Interviewer: The target is the head-tail connector protein from Brevundimonas: MVLVTLAQAKAHLRLIEDDEDTYVEGLIAAATEHIETVCGPEFEEASSAQHYAALLMIGQWFDNRDEAVIPPAANALLRPFMLAF

The starting antibody Fv, numbered sequentially along each chain, is: VH: EVQLVQSGAEVKKPGASVKVSCKASGYTFTKLIIHWVRQAPGQGLEWIGGILPKSGSTKYRQKFQGRVTMTADTSTSTVYMELSSLRSEDTAVYYCARNNRILVGGETRFAMDVWGQGTLVTVSS VL: DVQVTQSPSSLSASVGDRVTITCRSSQSLDSSNVFNSLSWYLHKPGKAPQLLIYENSYRFSGVPDRFSGSGSGTDFTLTISSLQPEDFATYYCMQLVHDGSTFGQGTKVEIK

Folding the sequences together gives this model.
């Protein structure tokens, strides 16, 4: 199951060409791993909030490649789903 | 009204196990994490772990890993904490507490707002 | 592992005093990749802990407005603006994150 497809991520980043596909795939994997970590493996593939949170993280990291900052808006979208142990 | 009601006091010998129950009522049991916290005599509060009843997902403080098991029974809205290989240092009052989701200013916030009454577990020879 | 250190470990105060208790986390979770929050509890012997403040600064329903919480990053403060007789108790902070929670050691507030 895929939280964000390559095509969706590229549309969000406004990328037409394929030359950064491997890098974007890495960002998708990192965002997905983060969401699985904080929300658990039961997140729904079709969840709009988790989907948009992933896109915000991908966008932030794509534009700021030396920073590992989670956008506050992404955290706000994830809060209802967080495990919060 | 929301309540967490715990099982009664227990007296155990070293090496035994204890299983404390926490019955929830007045809210959607499956959706909120239940934490377990203890206080030994003369000591502060100590987090043991928590469970999400919907999935059975657990997290335990590392010092209890291997000795503690938390389970949930959704049909009775009850969580259980079992602690094995008991030692005198495990003498404590054990609490369950729910981690609630509170809507404040349009945002979901987390709070351990409701606590059980506590269960005294005494480990003595 | 996140460690949470409260100070002071105890204090003596009179009714009407302003009391300040601090909590320091070993890890700033504002800059981490995980959710974090800090909460404050009041605990009296023979009773369950009572929530005062959640998510750093939000006062729980029914808690008097003399209690306030502040702070961010690694440093957090509970303030009691005018101590009342019912406020003599032990106070705990707790850092709650996605992968576990940690209590501070506690601060005992005694009458003097």
């Amino acid at each position: 199951m895929v939280l964000v497809t390559l095509a969706q991520a590229k549309a969000h980043l406004r990328l037409i060409e394929d030359d950064e596909d491997t890098y974007v795939e890495g960002l998708i994997a990192a965002a997905t791993e983060h969401i699985e970590t904080v929300c658990g493996p039961e997140f729904e593939e079709a969840s709009s909030a988790q989907h948009y949170a992933a896109l915000l993280m991908i966008g932030q990291w794509f534009d700021n490649r030396d920073e590992a900052v989670i956008p506050p808006a992404a955290n706000a979208l994830l809060r209802p789903f967080m495990l919060a142990f | 009204e929301v309540q967490l009601v715990q099982s009664g006091a227990e007296v155990k010998k070293p090496g035994a196990s204890v299983k404390v129950s926490c019955k929830a009522s007045g809210y959607t049991f499956t959706k909120l994490i239940i934490h377990w916290v203890r206080q030994a005599p003369g000591q502060g509060l100590e987090w043991i772990g928590g469970i999400l009843p919907k999935s059975g997902s657990t997290k335990y403080r590392q010092k209890f890993q291997g000795r503690v098991t938390m389970t949930a029974d959704t049909s009775t809205s009850t969580v259980y904490m079992e602690l094995s290989s008991l030692r005198s240092e495990d003498t404590a009052v054990y609490y369950c507490a729910r981690n609630n989701r509170i809507l404040v200013g349009g945002e979901t916030r987390f709070a351990m707002d409701v606590w059980g009454q506590g269960t005294l577990v005494t480990v003595s020879s | 592992d996140v460690q949470v250190t409260q100070s002071p470990s105890s204090l003596s105060a009179s009714v009407g005093d302003r009391v300040t208790i601090t909590c320091r986390s070993s890890q700033s979770l504002d800059s981490s990749n995980v959710f974090n929050s800090l909460s404050w509890y009041l605990h009296k012997p023979g009773k369950a802990p009572q929530l005062l403040i959640y998510e750093n600064s939000y006062r729980f329903s029914g808690v008097p407005d003399r209690f306030s919480g502040s702070g961010s990053g690694t440093d957090f403060t509970l303030t009691i603006s005018s101590l009342q007789p019912e406020d003599f108790a032990t106070y705990y902070c707790m850092q709650l994150v996605h992968d576990g929670s940690t209590f501070g050691q506690g601060t005992k507030v005694e009458i003097k």

Designer: Every structure and change in binding here is predicted rather than measured.

Interviewer: The first trial changes VH phenylalanine 110 to tyrosine and VL phenylalanine 35 to aspartate. What happens?

Designer: Both phenylalanines rest against target Ala84, and VL Phe35 also meets target Arg79 and Met82. Predicted binding is reduced. No reliable pose emerges, though a charge probably suits this largely nonpolar patch poorly.

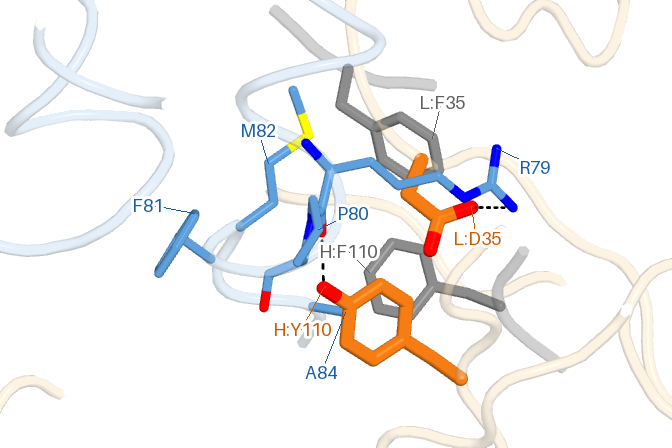
VH phenylalanine 110 to tyrosine and VL phenylalanine 35 to aspartate near target Arg79, Met82 and Ala84, with old side chains gray, new ones orange and target residues blue. In every panel, a dashed line is a polar contact in that particular model; the text goes by what most predictions agree on, which may be fewer bonds.

Interviewer: What about VL phenylalanine 35 to leucine and glycine 100 to aspartate?

Designer: VL Phe35 covers that same patch, while VL Gly100 grazes target Phe85. This ranks worse. Its placement is uncertain, so contacts cannot explain why.

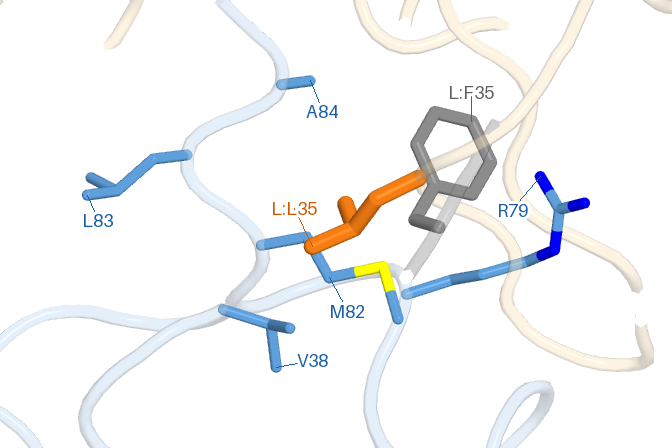
VL phenylalanine 35 to leucine, overlaid on the parent pose near target Arg79, Met82 and Ala84.

Interviewer: And VH serine 55 to threonine with VL serine 32 to glycine?

Designer: The serines brush target Glu42 and Ile70, respectively. Predicted binding is unchanged. Threonine keeps its faint contact and glycine has no lasting one, suggesting neither serine contributes much here.

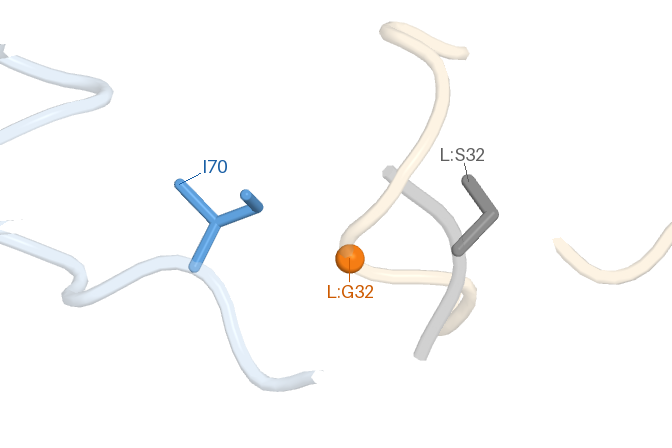
VL serine 32 to glycine beside target Ile70.

Interviewer: How do VH serine 55 to asparagine and threonine 58 to methionine fare?

Designer: The originals lightly touch target Glu42 and Phe85, respectively. The ranking stays about level. Asparagine sits more closely against Glu42 while methionine only skims Phe85, apparently too little to matter.

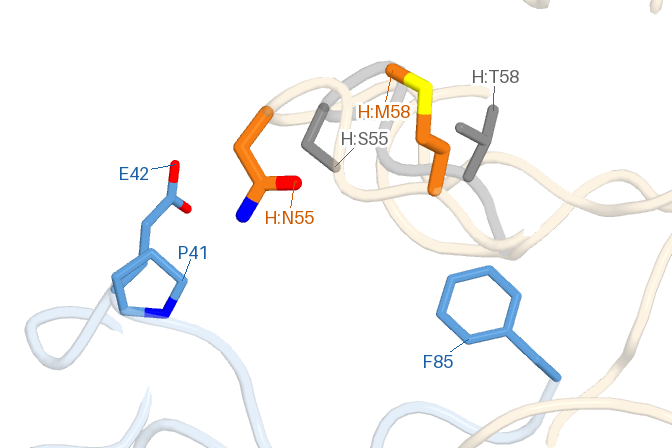
VH serine 55 to asparagine and threonine 58 to methionine near target Pro41, Glu42 and Phe85.

Interviewer: What about VL histidine 98 to tyrosine and aspartate 99 to arginine?

Designer: The histidine lies against target Thr37 and Val38, and the aspartate grazes target Phe85. Predicted affinity is similar. Tyrosine keeps the packing, so one ring seems to substitute for another. Arginine finds no stable partner, and VL Val97 loses its backbone hydrogen bond to Phe85.

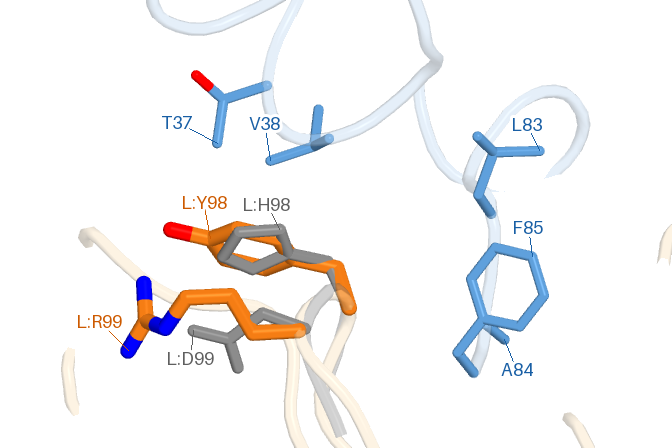
VL histidine 98 to tyrosine and aspartate 99 to arginine near target Thr37, Val38 and Phe85.

Interviewer: And VL asparagine 33 to tryptophan with valine 97 to serine?

Designer: The asparagine contacts target Ile70, and the valine makes that backbone bond. Predicted binding is improved, and this becomes the parent sequence. Tryptophan spreads across target Trp61, Ala68, Val69 and Ile70, hydrogen bonding to the Ala68 backbone. VL Ser97 keeps the Phe85 bond, while VH His35 and VL Ser32 gain bonds to the target backbone. Covering a hydrophobic patch probably helps, though neither replacement is tested alone.

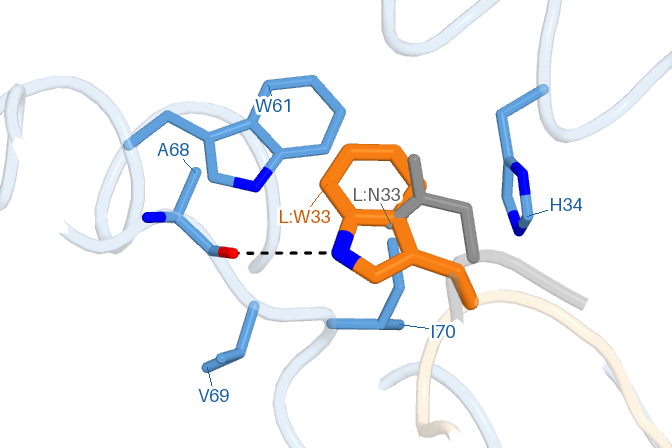
VL asparagine 33 to tryptophan near target Trp61, Ala68, Val69 and Ile70.

Interviewer: What follows from VH lysine 54 to asparagine and VL serine 101 to tyrosine?

Designer: The lysine has no consistent contact, whereas the serine hydrogen bonds to the backbone of target Phe85. Predicted affinity is far lower, with no dependable pose. Tyrosine may be too bulky to fit around the target's terminal residue.

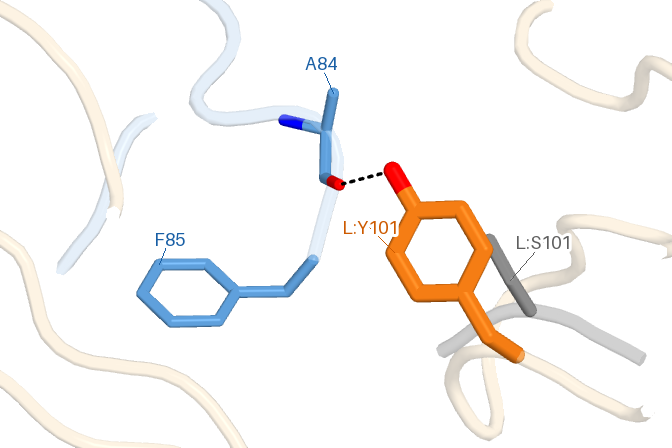
VL serine 101 to tyrosine near target Ala84 and Phe85.

Interviewer: How about VH glycine 50 to isoleucine and asparagine 99 to aspartate?

Designer: The glycine skims target Phe85, and the asparagine bonds to the backbone of target Ala84. This ranks far worse and cannot be placed confidently. Isoleucine might crowd Phe85, or aspartate might bring an unfavorable charge near the target's terminus.

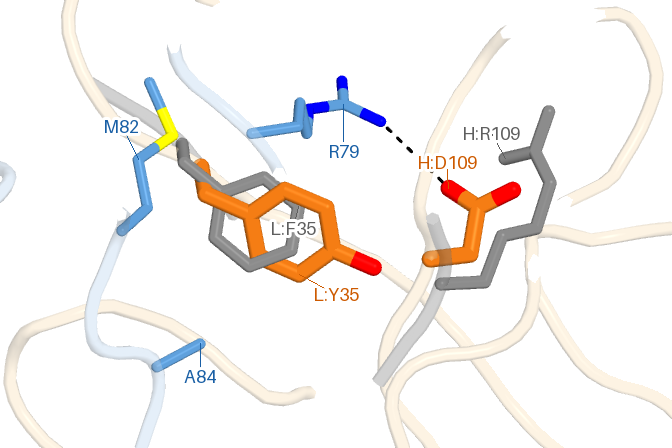
VH glycine 50 to isoleucine, overlaid on the parent pose near target Phe85.

Interviewer: And VH arginine 109 to aspartate with VL phenylalanine 35 to tyrosine?

Designer: The arginine sits near the similarly charged target Arg79, and the phenylalanine meets target Arg79 and Met82. Predicted binding is reduced. Aspartate forms a salt bridge with Arg79 and tyrosine adds contact with target Ala84. However, VH Ile33 leaves target Leu83 and Ala84, and VH His35 loses its Ala84 bond. Those losses may outweigh the charge pairing.

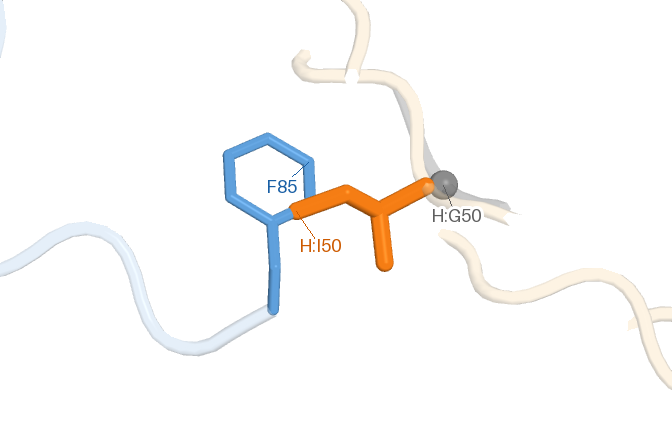
VH arginine 109 to aspartate and VL phenylalanine 35 to tyrosine near target Arg79, Met82 and Ala84.

Interviewer: What about VH asparagine 99 to alanine and glutamate 107 to tyrosine?

Designer: The asparagine bonds to target Ala84, and the glutamate forms a salt bridge with target Arg79. Predicted affinity is higher, so both replacements join the parent sequence. Alanine merely brushes Ala84, while tyrosine lies against target Ala76 and Arg79, hydrogen bonding to the latter. Broader packing plausibly compensates for the lost polar interactions.

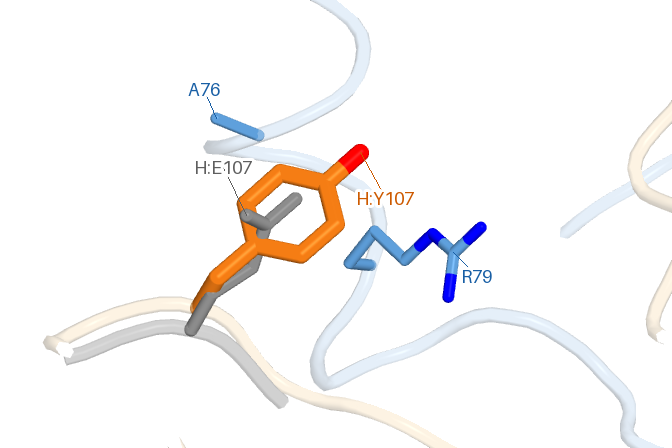
VH glutamate 107 to tyrosine near target Ala76 and Arg79.

Interviewer: And VH leucine 52 to aspartate with VL glycine 100 to alanine?

Designer: Both originals graze target Phe85, and the leucine also brushes target Leu83. Predicted binding is essentially unchanged. Those contacts stay faint, which may explain the tolerance, although VH Arg101 gains a bond to the backbone of target Met82.

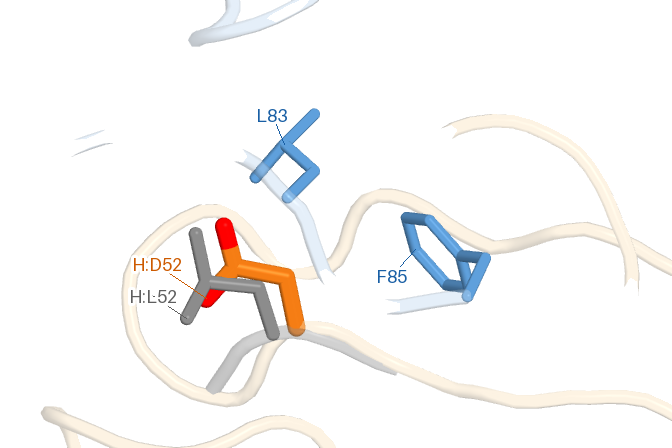
VH leucine 52 to aspartate near target Leu83 and Phe85.

Interviewer: How do VH serine 57 to threonine and VL valine 34 to phenylalanine fare?

Designer: The serine skims target Phe85, and the valine has no persistent contact in this parent. The pair ranks better and is carried forward. Phenylalanine reaches target His34 and Val38, while threonine lightly touches target Pro41 and Phe85. VH Lys54 gains a salt bridge with target Glu42, though VL Trp33 loses its Ala68 bond. The larger ring may fill space against the target helix.

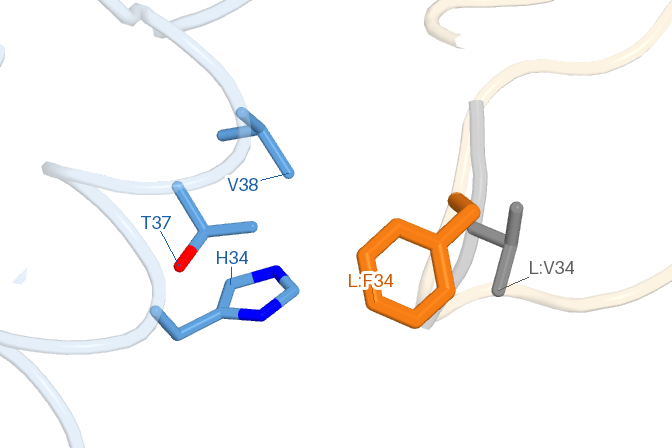
VL valine 34 to phenylalanine near target His34, Thr37 and Val38.

Interviewer: What about VH tyrosine 107 to glutamate and VL serine 32 to tyrosine?

Designer: VH Tyr107 covers target Ala76 and Arg79, and the serine hydrogen bonds to target Ile70 and Asn75. Predicted binding is greatly reduced. Glutamate regains the Arg79 salt bridge without reaching Ala76, and VL Tyr32 keeps only the Asn75 bond. Lost packing at either site could contribute.

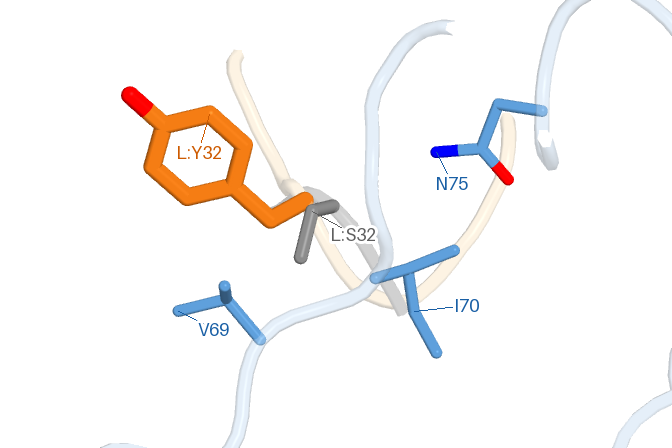
VL serine 32 to tyrosine near target Val69, Ile70 and Asn75.

Interviewer: And VH tyrosine 107 to lysine with arginine 109 to asparagine?

Designer: The tyrosine holds target Ala76 and Arg79, with the arginine close to Arg79. Predicted affinity is lower. Asparagine hardly contacts Arg79, while lysine puts another positive charge beside it. Repulsion and the missing ring are likely costs.

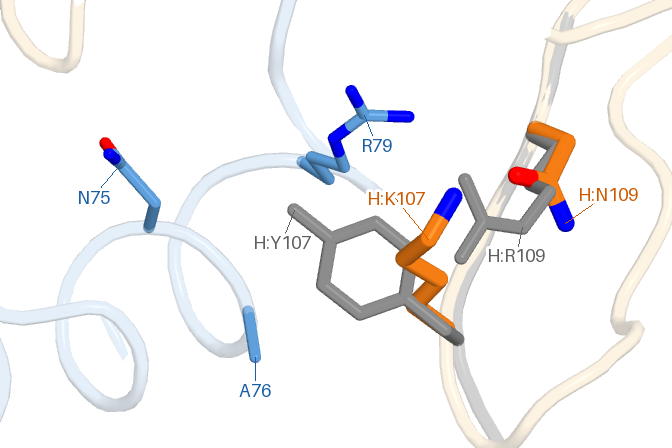
VH tyrosine 107 to lysine and arginine 109 to asparagine near target Asn75, Ala76 and Arg79.

Interviewer: What happens with VL phenylalanine 35 to glycine and glycine 100 to leucine?

Designer: The phenylalanine rests on target Arg79 and Ala84, and the glycine grazes target Phe85. This ranks far worse. VL Gly35 scarcely reaches Arg79, and leucine still only brushes Phe85. Removing the ring probably leaves a gap.

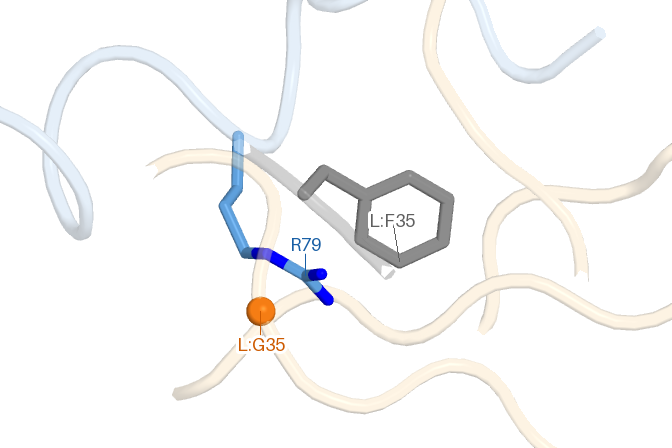
VL phenylalanine 35 to glycine near target Arg79, with the parent overlaid on the variant's pose.

Interviewer: Which design ranks best overall?

Designer: It combines VH Thr57, Ala99 and Tyr107 with VL Trp33, Phe34 and Ser97, and its predicted binding is far better than the start's: VH: EVQLVQSGAEVKKPGASVKVSCKASGYTFTKLIIHWVRQAPGQGLEWIGGILPKSGTTKYRQKFQGRVTMTADTSTSTVYMELSSLRSEDTAVYYCARANRILVGGYTRFAMDVWGQGTLVTVSS VL: DVQVTQSPSSLSASVGDRVTITCRSSQSLDSSWFFNSLSWYLHKPGKAPQLLIYENSYRFSGVPDRFSGSGSGTDFTLTISSLQPEDFATYYCMQLSHDGSTFGQGTKVEIK

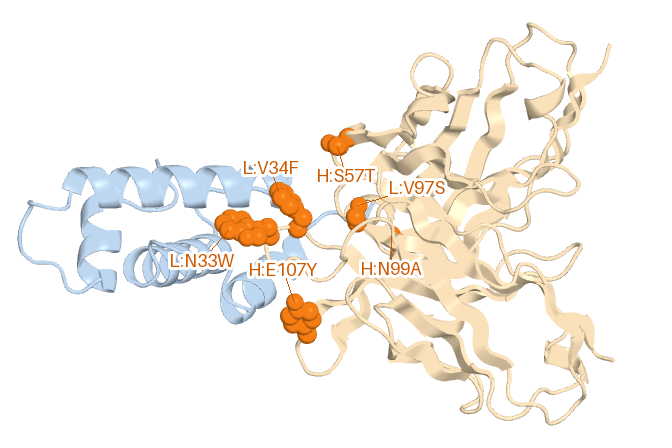
The final complex, with the target pale blue, the binder pale orange and side chains differing from the start as orange spheres.

Interviewer: What does this target want from a binder?

Designer: The predictions favor aromatic packing: VL Trp33 over target Trp61 and Ala68 through Ile70, VL Phe34 against target His34 and Val38, and VH Tyr107, VH Phe110 and VL Phe35 around target Arg79. They also favor holding the target's Leu83 to Phe85 tail with nonpolar VH Ile33 and VL Leu96, plus hydrogen bonds from VH His35 and the small VL Ser97 and Ser101.

Because replacements come in pairs, individual preferences remain inferences. The predictions argue against replacing VL Phe35, adding bulk at VH 50, VL 32 or VL 101, and trading the VH 107 ring for a charge. Even a new salt bridge to target Arg79 appears insufficient when packing is lost.